Student: One valine in a loop of the target has binder side chains gathered all around it. The protein is 50S ribosomal protein L7ae from the Patescibacteria group, and its partner is a 69-residue minibinder.

Target: MGGAKSKMASIYETIEKARKSGKIEKGINEVTKAIERGTAKLVVYAKDTSPPEIIQHIPILCKEKKIQCEEADSKEKLGIAAGIKVPCSSIVVIEVGEAKISETKKTE

Starting binder: NYFESLEDESFIVAAEERLYEHAYSPGATLARGEEILNEIVSAFRKQGMDKDADEAEALFYRLVREQGL

The two are predicted to dock like this:
Amino acid sequence: MGGAKSKMASIYETIEKARKSGKIEKGINEVTKAIERGTAKLVVYAKDTSPPEIIQHIPILCKEKKIQCEEADSKEKLGIAAGIKVPCSSIVVIEVGEAKISETKKTE
Amino acid sequence: NYFESLEDESFIVAAEERLYEHAYSPGATLARGEEILNEIVSAFRKQGMDKDADEAEALFYRLVREQGL
Repeated sequence: MGGAKSKMASIYETIEKARKSGKIEKGINEVTKAIERGTAKLVVYAKDTSPPEIIQHIPILCKEKKIQCEEADSKEKLGIAAGIKVPCSSIVVIEVGEAKISETKKTE
Repeated sequence: NYFESLEDESFIVAAEERLYEHAYSPGATLARGEEILNEIVSAFRKQGMDKDADEAEALFYRLVREQGL
């Protein structure tokens, strides 16, 4: 039960680490292109995107391309993690840097 | 102008989000979308971001075709 909040916080922390030490791209168009080109290491989209049709293709494409895809609960928080002053419906990690994109791995 | 008050990265994301939100909204029209686009393009060009203006225009008309506006 307590782990659910840790996982969500971990998603935003992963994005922030990748932004600072690796490379991310921001926006639905940039994310879609990265998936299609095969440069995406991790894709995150915001569940509260409205209308939801804007992001509905993202998990489908990620599944087809075998790309790790995570759902965040807030476009506002996603924007903050991406280092911008506006809400953001989707981001993609291109270079992980010091971020860890597998939440099952121990990082000690 | 809202867009002109943003840092470049925030501006680019906000512009894209605004175009998507319009194109997918119930009752969206081409005329309203073009008003939104023109404001965004004007703001990009005033800031010397001509490539981003061109990309916003291309994105908008692609969405117009896809959504049947």

How do they meet?

Tutor: That valine is the target's V86, touched by the binder's L6, S10, V13 and A14. The binder's first helix supplies most of the interface. Every structure and change in binding here comes from a prediction, with nothing measured.

Student: The first trial changes E to M at position 16 and Y to N at position 24. E16 touches the target's G27 and hydrogen-bonds to its N29 backbone, while Y24 rests against its P51, E53 and I54. What happens?

Tutor: Predicted affinity falls sharply, and the binder cannot be placed reliably. Losing a hydrogen-bonding carboxylate and a broad ring could each contribute.

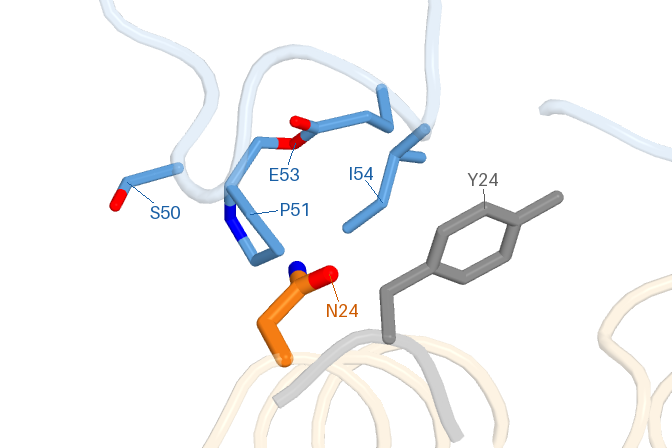
Y to N at position 24, overlaid on the earlier pose near P51, E53 and I54, with the old side chain gray, the new one orange and target residues blue. Throughout, dashed lines are the polar contacts of just the one model drawn; the text follows the consensus of the predictions, so the two can differ.

Student: What about S to I at position 10 with E to V at position 17? S10 hydrogen-bonds to the target's K85 backbone. E17 forms a salt bridge with the target's K75 and hydrogen-bonds to its S89.

Tutor: The pair is computed to be strongly unfavorable, leaving no trustworthy pose. Neither hydrocarbon side chain can make those polar bonds, which probably matters.

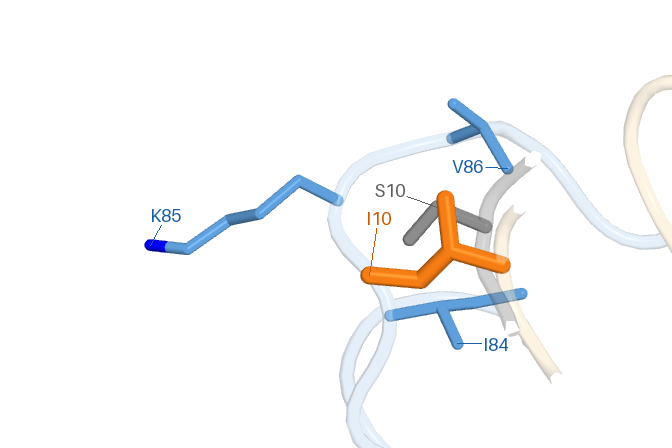
S to I at position 10, beside the target's I84, K85 and V86.

Student: Suppose we change E to D at position 9 and V to S at position 13. E9 pairs with the target's K26, and V13 nestles among its K26, I84, V86 and C88.

Tutor: Predicted affinity falls a long way, and the binding geometry becomes uncertain. Aspartate may not reach the lysine, and serine offers little to a largely nonpolar hollow.

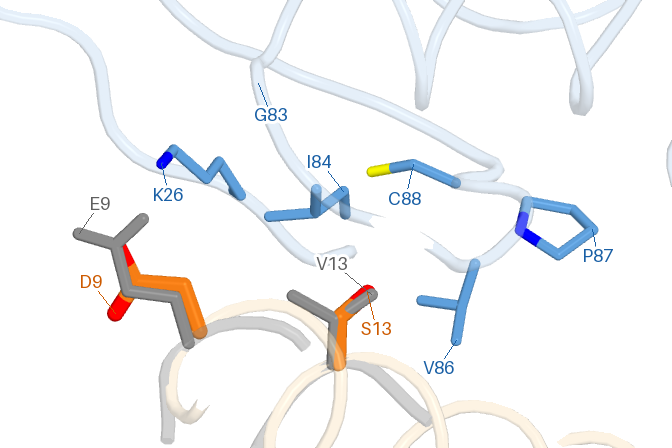
V to S at position 13 and E to D at position 9, overlaid on the earlier pose near the target's K26, I84, V86 and C88.

Student: Next come E to N at position 16 and E to D at position 21. E16 bonds to the target's N29 backbone, and E21 forms a salt bridge with its K75.

Tutor: These substitutions are computed to be very unfavorable. N16 has no lasting contact, and D21 only grazes the target's S50, P51 and I54. Giving up both polar links is the likely cost.

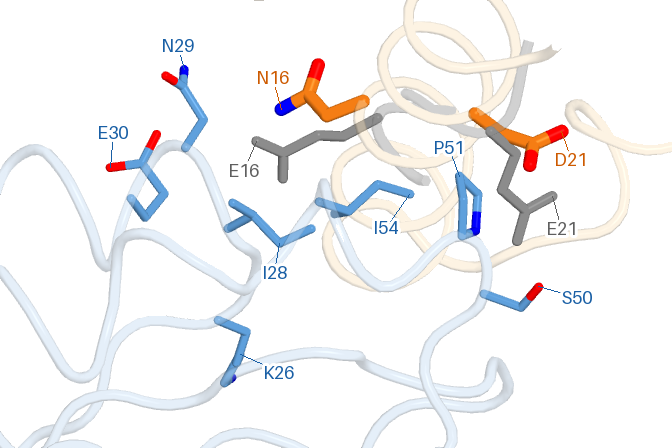
E to N at position 16 and E to D at position 21, with the target's N29, S50, P51 and I54.

Student: And V to A at position 13, again with E to D at position 21? That alters the residue in the hollow and a partner of the target's K75.

Tutor: There is a large fall in predicted affinity, with no dependable placement. Alanine may leave the hollow underfilled, though D21 could be just as responsible.

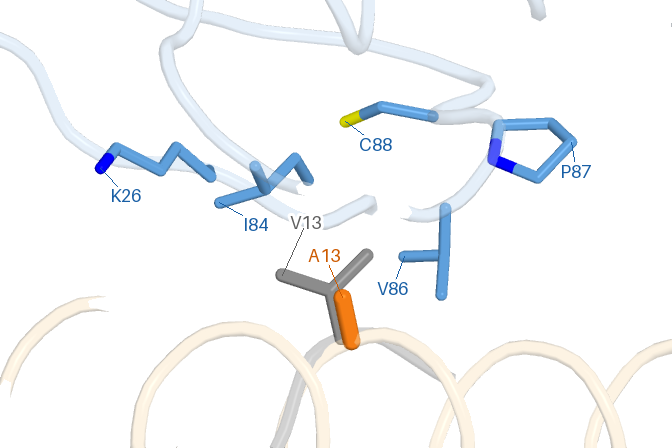
V to A at position 13, overlaid on the earlier pose among the target's K26, I84, V86 and C88.

Student: Now take V to Y at position 13 with S to D at position 10. Both original residues touch the target's V86, and S10 bonds to its K85 backbone.

Tutor: Predicted affinity falls steeply. D10 keeps the backbone bond, and Y13 adds contact with the target's G27 and a bond to its S89 backbone. However, the binder's E17 loses its own bond to that backbone, so the ring may be displacing a useful interaction.

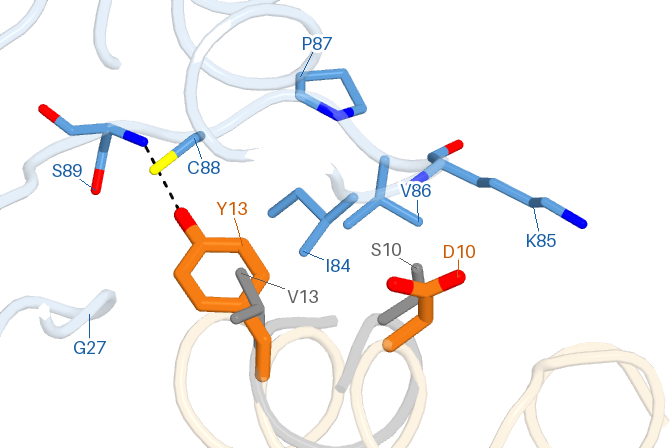
V to Y at position 13 and S to D at position 10, near the target's K85, V86, C88 and S89.

Student: How about E to D at position 16 with P to K at position 26? E16 meets the target's G27 and N29, while the binder's P26 lies in a loop with no regular target contact.

Tutor: Predicted affinity rises, and this becomes the current lead. D16 hydrogen-bonds to the backbone of both I28 and N29 on the target, so the shorter acid seems to fit that helix end better. The binder's Y20 and L59 also gain contact with N29, and its E7 pairs with the target's K85. The new lysine stays off the target, though an indirect effect is possible.

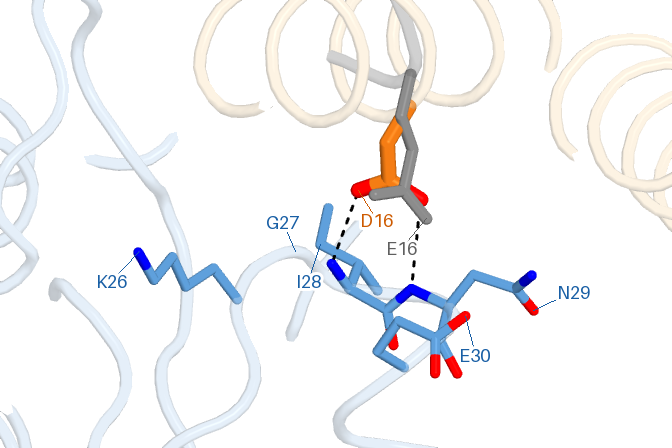
E to D at position 16, beside the target's G27, I28 and N29.

Student: From that lead, we change Y to W at position 20 and L to T at position 59. Y20 touches the target's I28, N29 and I54, and L59, on the third helix, touches N29.

Tutor: That is computed to be unfavorable. W20 trades N29 for the target's H57, and T59 adds a hydrogen bond to N29. The contacts do not clearly explain the loss.

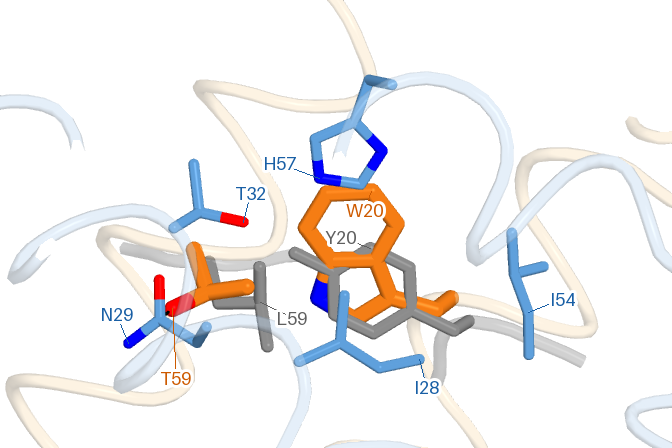
Y to W at position 20 and L to T at position 59, with the target's I28, N29, I54 and H57.

Student: What of E to D at position 9 with E to K at position 17? These glutamates pair with the target's K26 and K75, respectively.

Tutor: Predicted affinity falls heavily, and no convincing complex emerges. K17 would face a like charge at the target's K75, a plausible cause, although the shortened acid at position 9 may contribute.

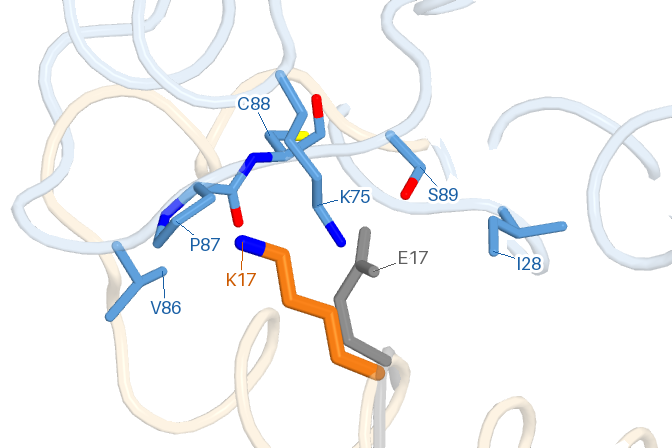
E to K at position 17, overlaid on the earlier pose near the target's K75, C88 and S89.

Student: Consider Y to W at position 24 and L to A at position 59. In the lead, Y24 lies against the target's E53 and I54, and L59 against its N29.

Tutor: The combination is computed to be unfavorable. W24 keeps the same neighbors, while A59 hardly reaches N29. The larger ring apparently finds nothing new to offset the thinner contact.

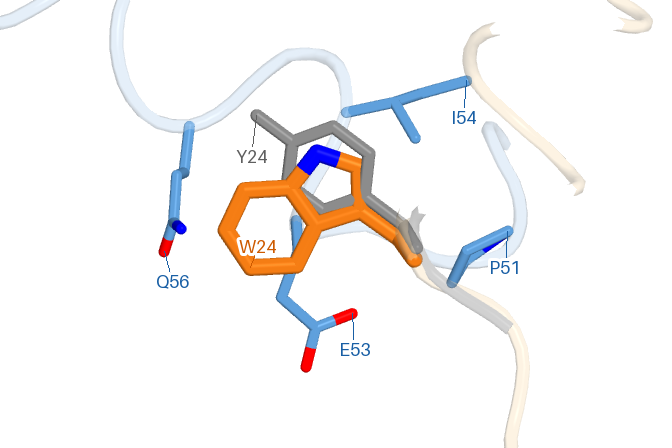
Y to W at position 24, beside the target's E53 and I54.

Student: Then there are E to L at position 9 and Y to K at position 24. E9 pairs with the target's K26, and Y24 covers its E53 and I54.

Tutor: The fall in predicted affinity is large, and the pose is unresolved. Leucine cannot form the salt bridge, and lysine, even with the acidic E53 nearby, may be a poor replacement for a flat ring.

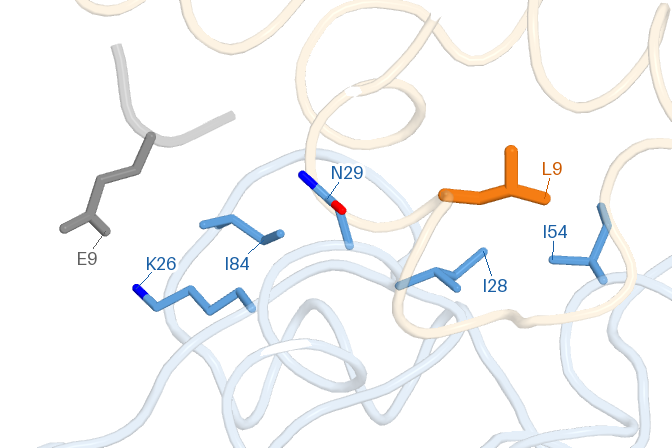
E to L at position 9, overlaid on the earlier pose near the target's K26 and I84.

Student: What if S to D at position 10 accompanies V to I at position 13? S10 bonds to the target's K85 backbone, and V13 occupies the hollow lined by its V86 and C88.

Tutor: This is computed to be highly unfavorable. D10 keeps the bond but leaves V86, I13 loses C88, and the binder's D16 loses both backbone bonds. Extra bulk may shift the helix, but D10 also accompanies the tyrosine substitution at position 13, so it could explain both results.

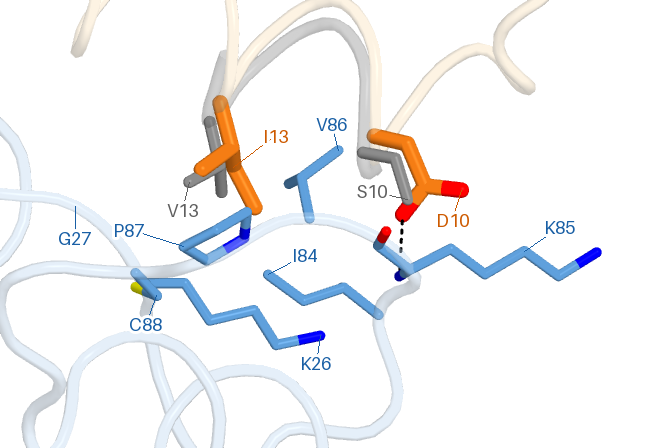
V to I at position 13 and S to D at position 10, near the target's K85, V86 and C88.

Student: Another trial has S to L at position 10 and Y to L at position 20. S10 meets the target's K85 and V86, and Y20 its I28, N29 and I54.

Tutor: Predicted affinity falls markedly, and the binder's location is in doubt. All the replacements for S10 so far are larger and come with large losses, hinting at limited room, though none is tested alone.

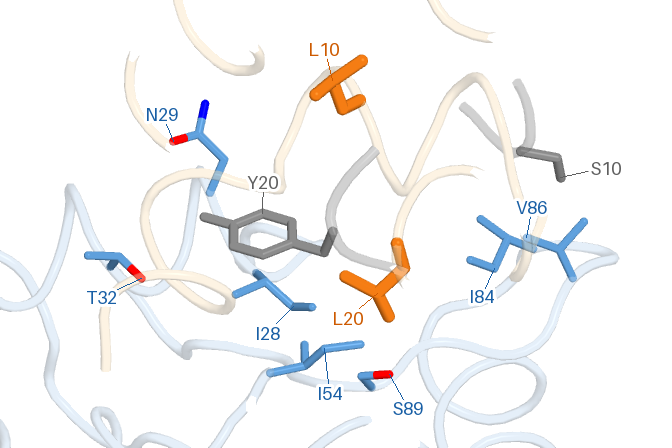
S to L at position 10 and Y to L at position 20, overlaid on the earlier pose near the target's I28, I54 and V86.

Student: What follows from E to L at position 7 with L to A at position 59? E7 pairs with the target's K85, and L59 touches its N29.

Tutor: They are computed to be strongly unfavorable. Neither new residue holds a contact, and the binder's Y20 loses N29. Since A59 appears earlier with a smaller loss, L7 may add to the cost.

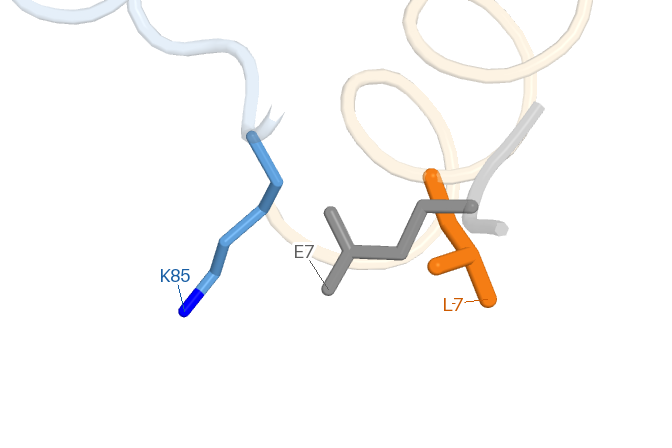
E to L at position 7, near the target's K85.

Student: Take F to L at position 11 and Y to Q at position 20. F11 has no persistent target contact, while Y20 touches the target's I28, N29 and I54.

Tutor: Predicted affinity rises, making this the current lead. L11 remains off the target, and Q20 still touches I28 and I54. The binder's E21 gains contact with I54, and its E9 sits against the target's K26. A slimmer, flexible residue may let the helix settle, but the credit could belong to either substitution. The binder's E7 loses its salt bridge, so that link seems dispensable.

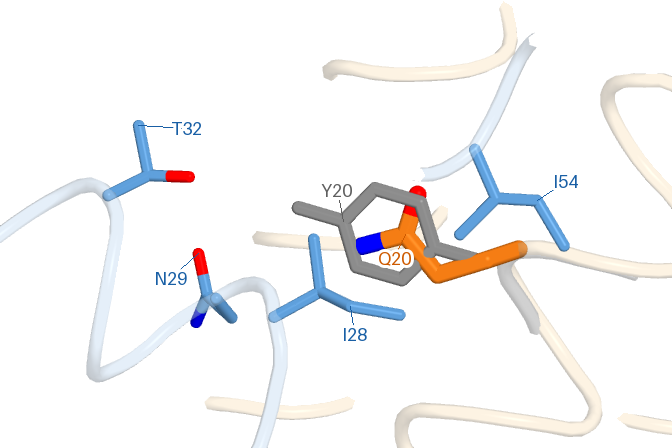
Y to Q at position 20, beside the target's I28, N29 and I54.

Student: On this lead, how do E to Y at position 9 and R to N at position 62 fare? E9 pairs with the target's K26, and R62 hydrogen-bonds to its N29.

Tutor: Predicted affinity falls. Y9 touches the target's K26 and bonds to its E25, but N62 loses touch, and the binder's D16 and L59 shed contacts. The new bond probably cannot repay those losses and the missing salt bridge.

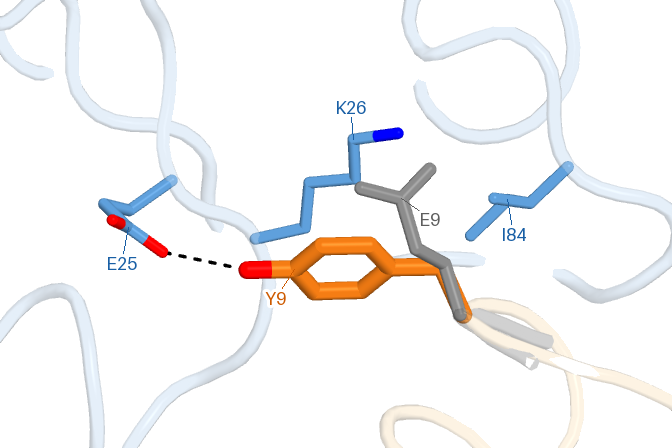
E to Y at position 9, with the target's E25, K26 and I84.

Student: And S to T at position 5 with Q to R at position 47? Neither original residue consistently touches the target.

Tutor: Predicted affinity is essentially unchanged, and the lead stays. Both replacements also remain clear of the target, which likely explains the tolerance.

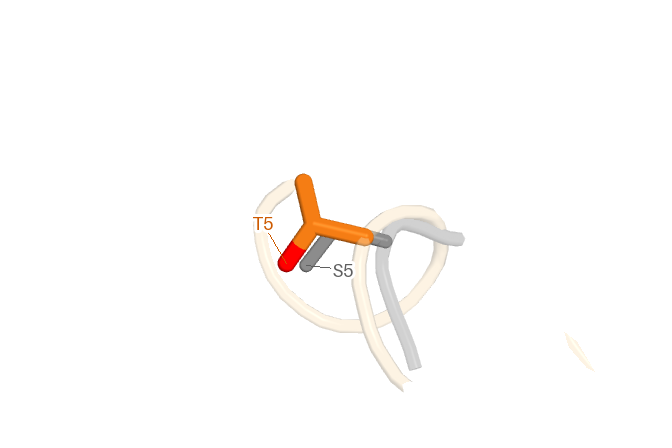
S to T at position 5, with no target residue near enough to draw.

Student: What about D to E at position 16 with D to E at position 52? D16 bonds to the target's I28 and N29 backbone, while D52 makes no sustained contact.

Tutor: Predicted affinity falls sharply. E16 keeps only the N29 bond, the binder's Q20 loses I28, and its L59 loses N29. E52 stays off the target. Reversing the earlier substitution reverses its contact gains, which strongly suggests that side-chain length at position 16 matters.

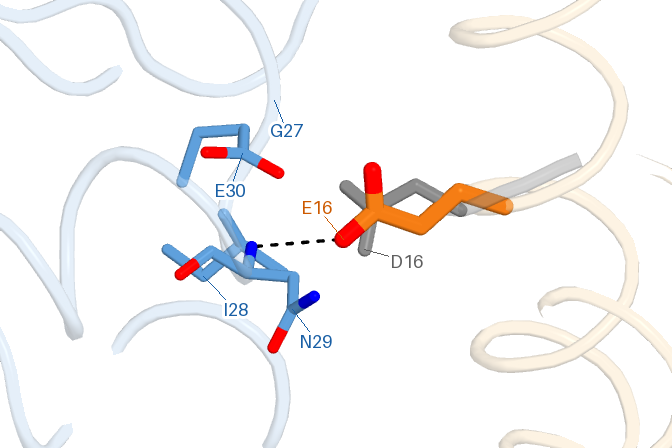
D to E at position 16, beside the target's G27, I28 and N29.

Student: Which design comes out best overall?

Tutor: The current lead, with predicted affinity far above the start and a confidently modelled interface. It carries F to L at position 11, E to D at position 16, Y to Q at position 20 and P to K at position 26.

Its sequence is: NYFESLEDESLIVAADERLQEHAYSKGATLARGEEILNEIVSAFRKQGMDKDADEAEALFYRLVREQGL

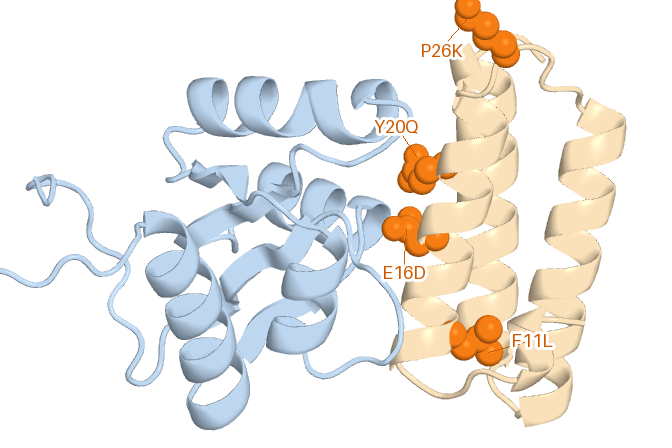
The final complex, with the target pale blue, the binder pale orange and the side chains that differ from the start as orange spheres.

Student: So what does this target want from a binder?

Tutor: The predictions favor a first helix with closely fitted side chains, bearing in mind that every trial pairs two substitutions. The best-supported preference is aspartate at position 16, bonding to the target's I28 and N29 backbone. They also favor serine at 10 against the target's K85 backbone, valine at 13 in the hollow beside V86, and glutamates at 9, 17 and 21 facing the target's K26 and K75. Glutamine at 20 and tyrosine at 24 cover the target's I54, while leucine at 59 and arginine at 62 support its N29.

The predictions argue against enlarging position 10, resizing position 13, shortening or neutralizing those glutamates, and placing a positive charge at 17. Larger rings and extra hydrogen bonds bring no predicted gain in the variants that also disturb these contacts.